Biochemist: The target is an Archease domain-containing protein from Parvarchaeum, with this sequence: MERYILLKDEATADIAFIAYGKNVNQMFENAARAVYDIMINKNKVKGDIPIKFKVSSDSFESLLVKFINKILLYKDYKHIVIPMINVNIKEDYTLYCTAKGEKLTKLKDYFIADVKAVTMHELKIKKRKGLIECKVVLDI

The starting minibinder is: QSEESKRIDRMLQRQIRAAEAQIRAVKRKLRATKSKKKRKMYKRQLKVLFRKAHRLLMAYVAN

Structural biologist: All the structures and binding effects we discuss come from prediction, and none from measurement at the bench.

Biochemist: What happens with H54F in the binder?

Structural biologist: It ranks far better than the starting design and becomes the incumbent. The histidine, on the binder's second helix, rests only against the target's E91. Phenylalanine keeps that contact and also reaches the target's F60, K90 and Y93. My inference is that the larger, less polar ring suits a patch made of aromatic side chains and the hydrocarbon stretches of charged ones.

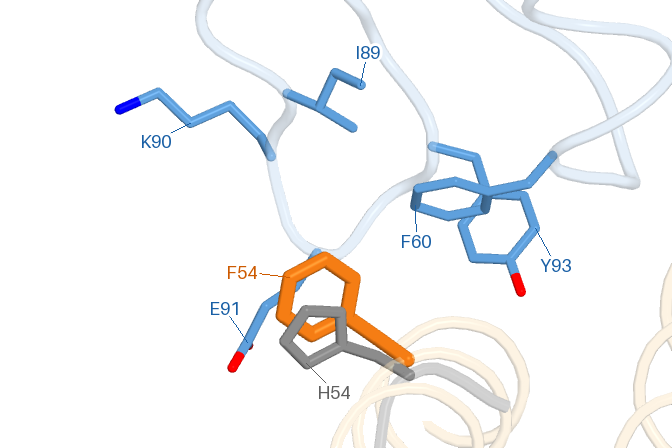
H54F beside the target's F60, K90, E91 and Y93, with the old side chain in gray, the new one in orange and target residues in blue. In every panel, a dashed line is a polar contact in that particular model; the text goes by what most predictions agree on, which may be fewer bonds.

Biochemist: And F50M, one turn back along that helix?

Structural biologist: Predicted affinity is lower, so F50 stays. The phenylalanine lies against the target's D92 and Y93, whereas methionine touches D58 and Y93. Elsewhere the binder gains a salt bridge from its K27 to the target's D58 and a contact from its M58 to the target's F60. However, the binder's E20 loses its contact with the target's S59 and both its packing and its hydrogen bond with Y93. A flexible chain may support this arrangement less well than a flat ring.

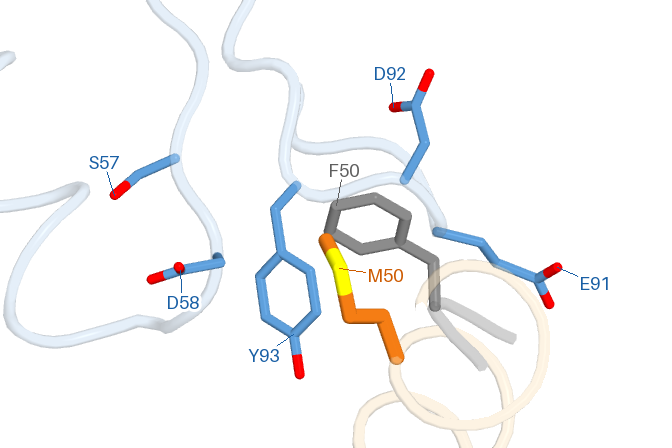
F50M with the target's D58, D92 and Y93.

Biochemist: What about F50N?

Structural biologist: That mutant scores far below the incumbent. The binder can no longer be placed reliably, so there are no new contacts to read. Asparagine is small and polar, and it probably cannot replace the broad nonpolar face that phenylalanine offers the target's D92 and Y93.

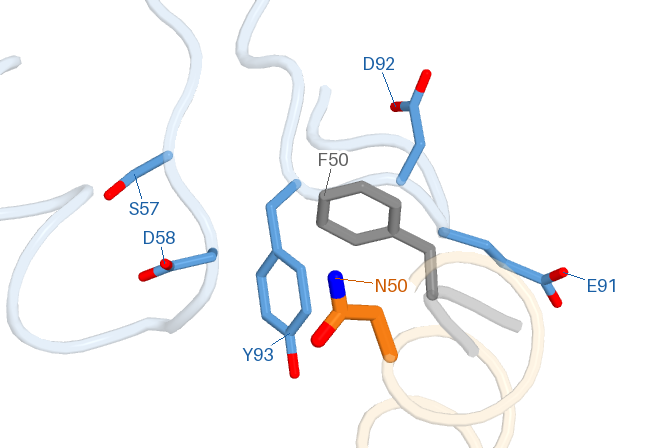
F50N with the target's D92, Y93 and their neighbours.

Biochemist: How does F50Y/L57Q fare?

Structural biologist: It ranks far worse, again without a dependable bound structure. Tyrosine adds a hydroxyl to the ring next to the target's D92 and Y93, while glutamine puts an amide where the binder's L57 meets the target's F60. Both swaps add polarity to a packing surface, but I cannot separate their effects.

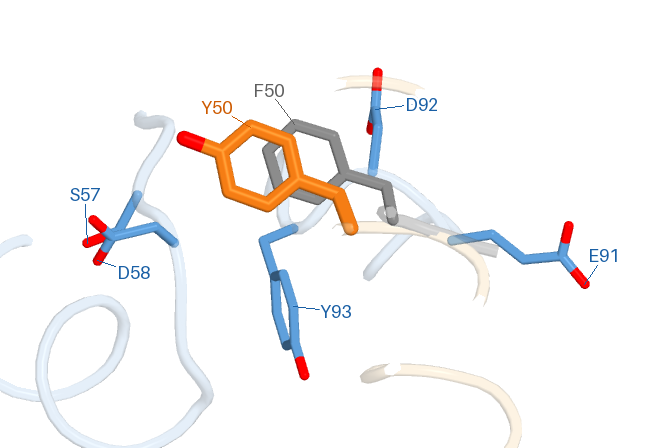
The F50Y swap near the target's D58, D92 and Y93.

Biochemist: What does F50W/A53L do?

Structural biologist: Predicted affinity is far lower, and the model cannot settle on a binding position. In the incumbent, the binder's F50 and A53 both touch the target's Y93. Enlarging both may overcrowd that tyrosine, although either swap alone could be responsible.

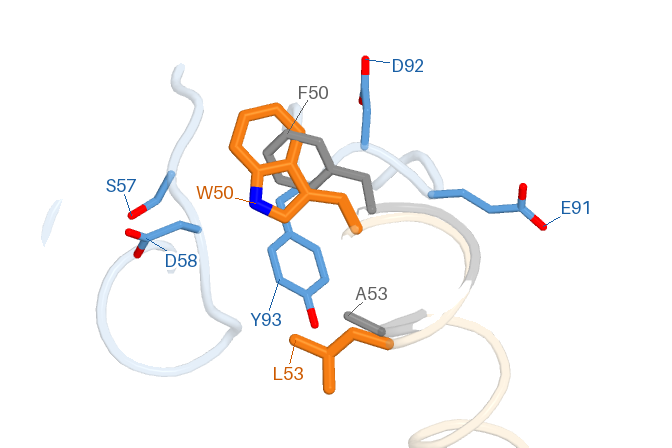
F50W/A53L around the target's Y93, with D58 and D92 also drawn.

Biochemist: What about Y60F, near the end of the binder's second helix?

Structural biologist: It scores above the incumbent and takes its place. Either ring lies against the target's K126 and K127, and the binder's backbone keeps its hydrogen bond to K127. The tyrosine's additional bond to that lysine's backbone disappears, so the hydroxyl seems dispensable.

Elsewhere, the binder's Q13 and E20 gain hydrogen bonds to the backbone of the target's I125 and F60, respectively. The binder's M58 meets the target's V24, while its F54 loses touch with the target's F60. The benefit may come from this resettling of the interface.

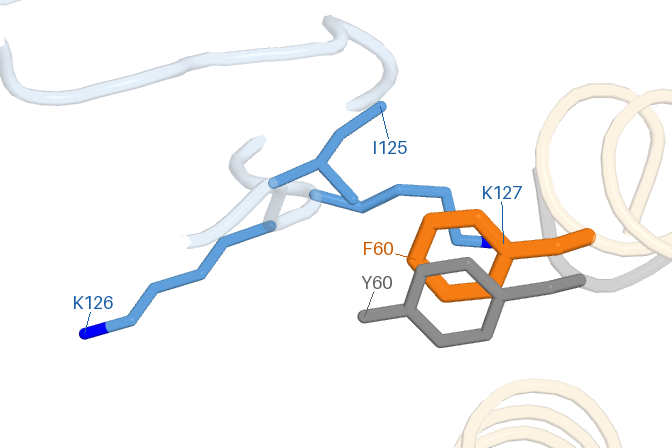
Y60F alongside the target's I125, K126 and K127.

Biochemist: On the first helix, what comes of Q13L/R17A?

Structural biologist: The pair ranks better, and both swaps are carried forward. Leucine gives up the glutamine's hydrogen bond to the target's I125 backbone and only grazes that residue. Alanine makes no lasting contact, but it removes a positive charge that sat close to the target's K124. The binder's L57 also gains the target's V24, and its F60 gains I125. Less repulsion and more nonpolar packing are both plausible reasons, and neither swap can claim the credit alone.

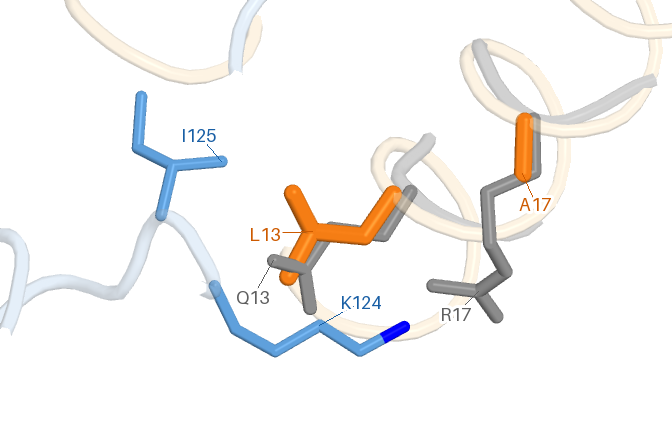
Q13L/R17A with the target's K124 and I125.

Biochemist: And K36R?

Structural biologist: It ranks about level with the incumbent and is not kept. This position on the binder's second helix has no persistent contact with the target as either lysine or arginine, and the charge is unchanged. A contact appears between the binder's R51 and the target's E91, with no evident benefit.

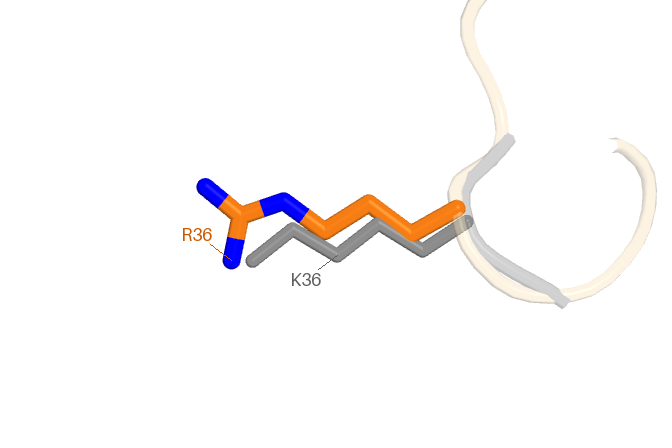
K36R, with no target residue near enough to draw.

Biochemist: What about K36R/L46I?

Structural biologist: Predicted affinity is essentially unchanged, so the incumbent stays. Neither position engages the target before or after, and isoleucine preserves the size and nonpolar character of leucine. The binder's I23 loses its contact with the target's D58 at no apparent cost.

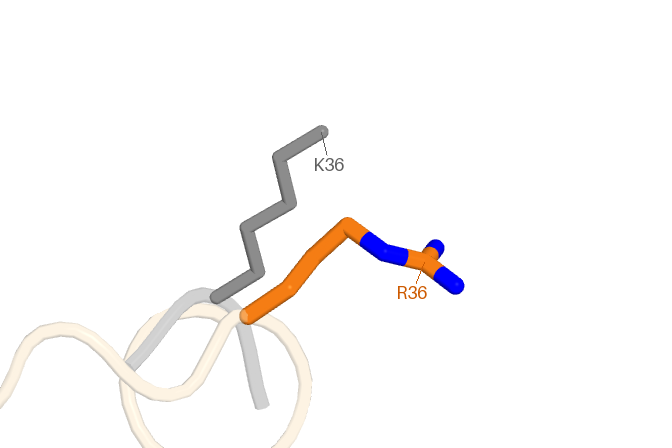
The K36R swap of this pair, with no target residue within drawing range.

Biochemist: How does K37R compare?

Structural biologist: It scores about the same and is left behind. Like its neighbour on the second helix, this binder residue trades one positive side chain for another without making steady contact with the target.

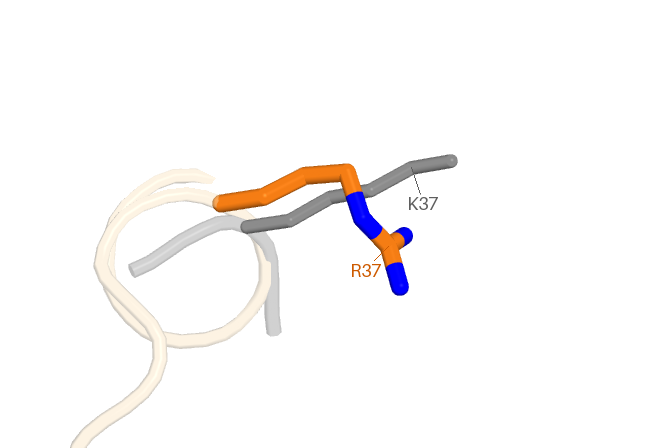
K37R, with no target residue close enough to show.

Biochemist: And A18S?

Structural biologist: The ranking hardly moves, and A18 is retained. Serine adds a small hydroxyl to the binder's first helix, but neither residue has a regular partner on the target.

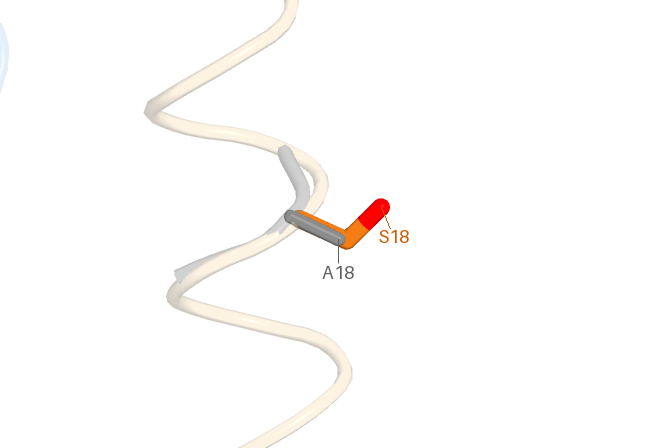
A18S, with no target residue in range to be drawn.

Biochemist: What happens with L13F?

Structural biologist: This mutant ranks worse, so leucine stays. Where leucine brushes the target's I125, phenylalanine brushes both I125 and E61 without packing firmly against either. The ring may be awkward beside that carboxylate, but such light contacts do not really explain the decline.

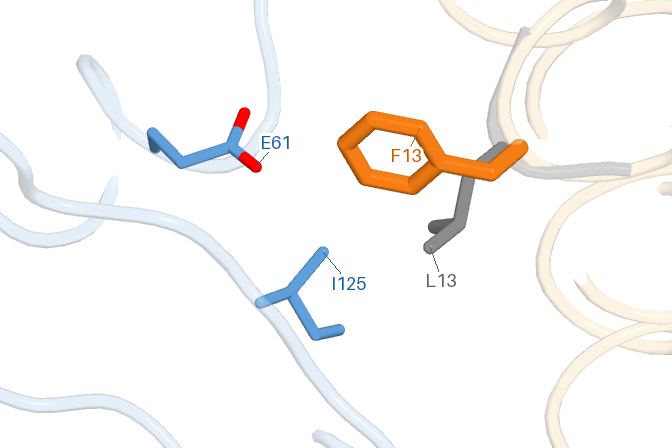
L13F near the target's E61 and I125.

Biochemist: What about K36R/L46I/L56A?

Structural biologist: Predicted affinity is higher, and all three swaps enter the incumbent. None of these second-helix positions has a steady target contact, before or after. Since K36R/L46I made no difference on the same background, the comparison points to L56A, at least in their company. Alanine favors helices, and trimming the leucine might alter how the binder's own helices fit together. That is only a guess, because the contacts offer no explanation.

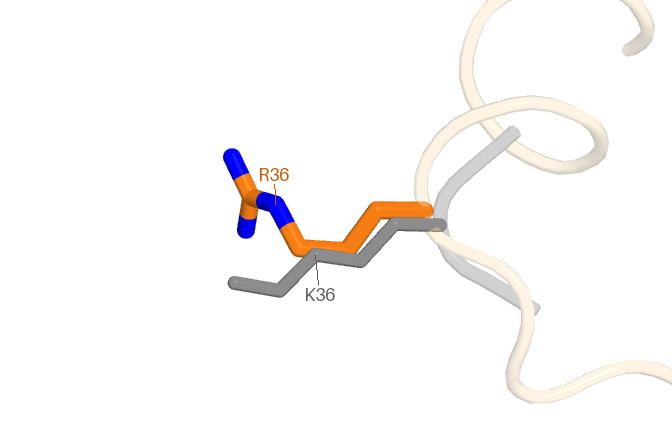
The K36R swap of the triple mutant, with no target residue near enough to appear.

Biochemist: What does L57K do?

Structural biologist: It scores far below the incumbent, and no trustworthy complex emerges. The binder's L57 nestles against the target's V24 and F60, both hydrophobic. Lysine would bring a charge into that patch, where shedding water is likely to be costly. This also fits the earlier mutant containing L57Q, though that one had another swap.

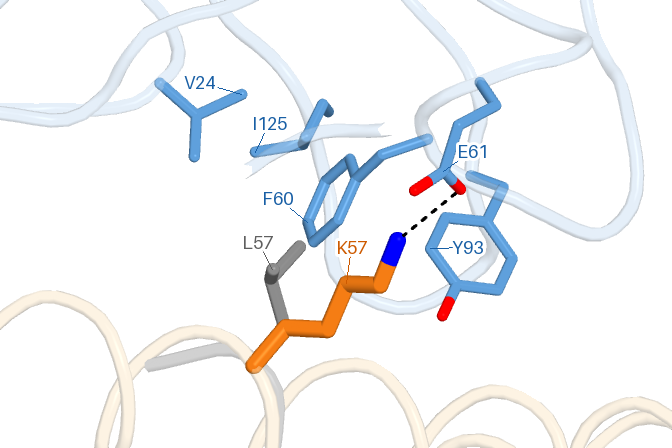
L57K among the target's V24, F60, E61, Y93 and I125.

Biochemist: And E20M, on the first helix?

Structural biologist: It ranks worse, and the glutamate is kept. The binder's E20 sits near the target's E61, a like charge, but it also lies against S59 and Y93 and hydrogen bonds to Y93 and the backbone of the target's F60. Methionine's side chain cannot reproduce those bonds. The binder adopts a different pose, with M20 against the target's T119. I infer that the glutamate's role in positioning the binder outweighs the repulsion.

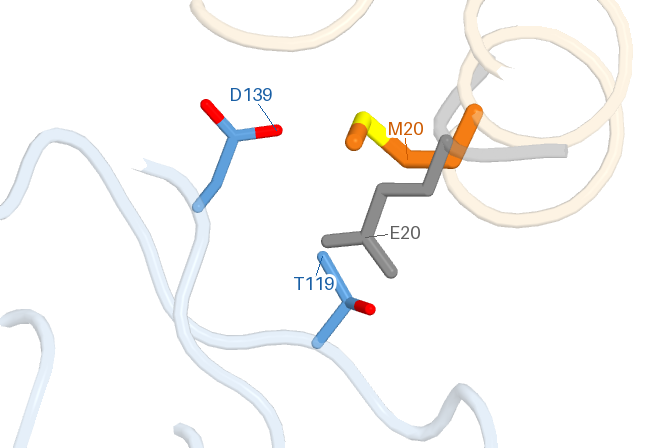
E20M with the target's T119 and D139, the old binder being overlaid on the new pose.

Biochemist: How about K27H?

Structural biologist: It scores on a par with the incumbent, which stays in place. The lysine, on the binder's first helix, rests against the target's D58. Histidine keeps that contact and adds a hydrogen bond. Perhaps the bond merely makes up for the weaker charge attraction.

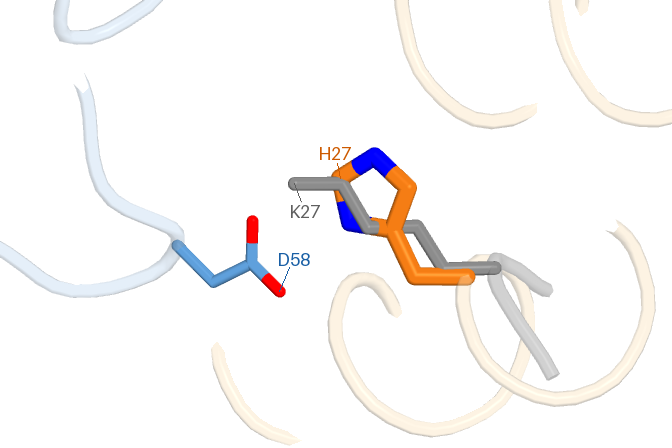
K27H next to the target's D58.

Biochemist: What is the result for R24E/F54K/M58L?

Structural biologist: Predicted affinity is far lower, and the binder sits differently on the target. In the incumbent, its R24 touches the target's D58, its F54 covers K90, E91 and Y93, and its M58 meets V24. In the mutant, the binder's E24 has no steady partner, K54 just skims the target's D76, and L58 lies against the target's L73. Reversing a charge beside an aspartate and losing the ring at position 54 could each do harm, but the three swaps cannot be disentangled.

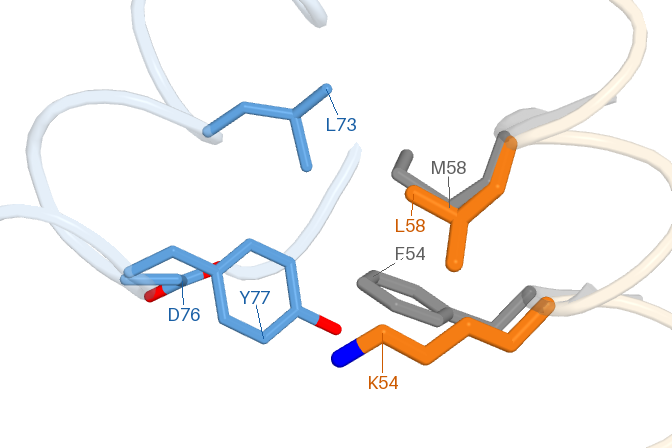
F54K/M58L near the target's L73, D76 and Y77, with the old binder superimposed on the new pose.

Biochemist: And I16E/L57G?

Structural biologist: It ranks far worse, with the binder's placement left uncertain. The binder's I16 only lightly touches the target's Y93, and glutamate would put a charge there. Glycine removes the side chain that meets the target's V24 and F60, and it tends to weaken helices. Every mutant lacking L57 fares badly, which suggests a need for nonpolar bulk there, but I16E may contribute too.

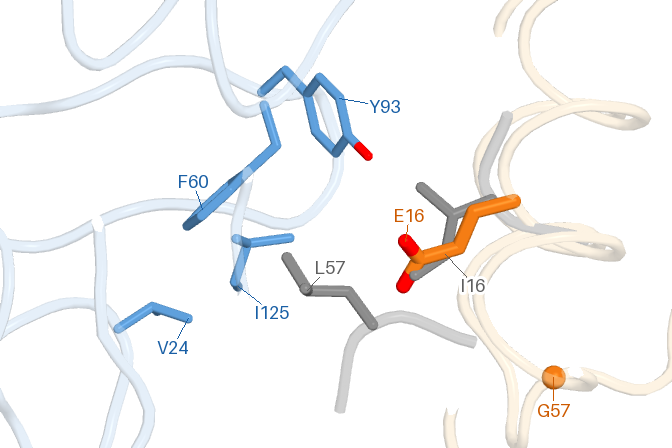
I16E/L57G laid onto the earlier design's pose, with the target's V24, F60, Y93 and I125.

Biochemist: Which design comes out best overall?

Structural biologist: The one carrying Q13L/R17A/K36R/L46I/H54F/L56A/Y60F. It ranks far better than the start, and its interface is predicted with confidence. Its sequence is: QSEESKRIDRMLLRQIAAAEAQIRAVKRKLRATKSRKKRKMYKRQIKVLFRKAFRALMAFVAN

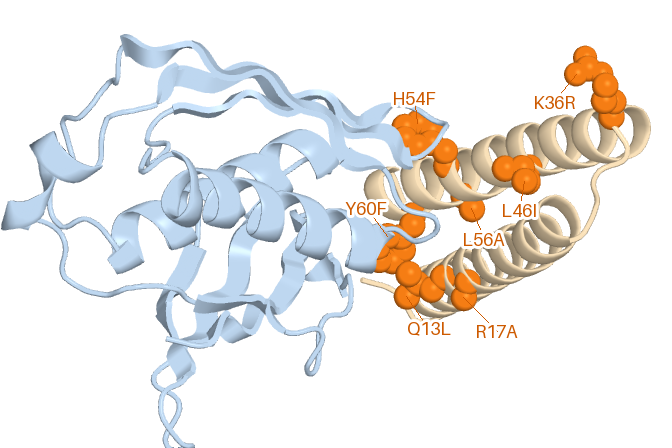
The whole final complex, with the target in pale blue, the binder in pale orange and the side chains that differ from the start as orange spheres.

Biochemist: So what does this target want from a binder?

Structural biologist: The predictions favor a largely nonpolar face on the binder's second helix. Phenylalanines at positions 50 and 54 flank the target's Y93, with a small A53 between them. The binder's L57 and M58 meet the target's V24, and L57 also touches the target's F60. A phenylalanine at binder position 60 lies along the target's I125 to K127. Beside it, the binder's V61 touches the target's I132, though that position is never varied.

Among the polar residues, the predictions favor the binder's E20 for its hydrogen bonds to the target's Y93 and F60 backbone. The binder's D9 and R51 form salt bridges with the target's K127 and E91, both untested by swaps. Its R24 and K27 sit against the target's D58, and histidine serves about as well at 27. Leucine at 13 with alanine at 17 is favored as a pair, and alanine at 56 seems to help without steady target contact.

The changes to avoid in the binder are methionine or asparagine at 50, a charge at 57, methionine at 20 and phenylalanine at 13. Mutants with several swaps also caution against crowding the target's Y93, stripping the side chain from binder position 57 or putting lysine at 54. Conservative swaps away from the interface leave predicted affinity much as it is.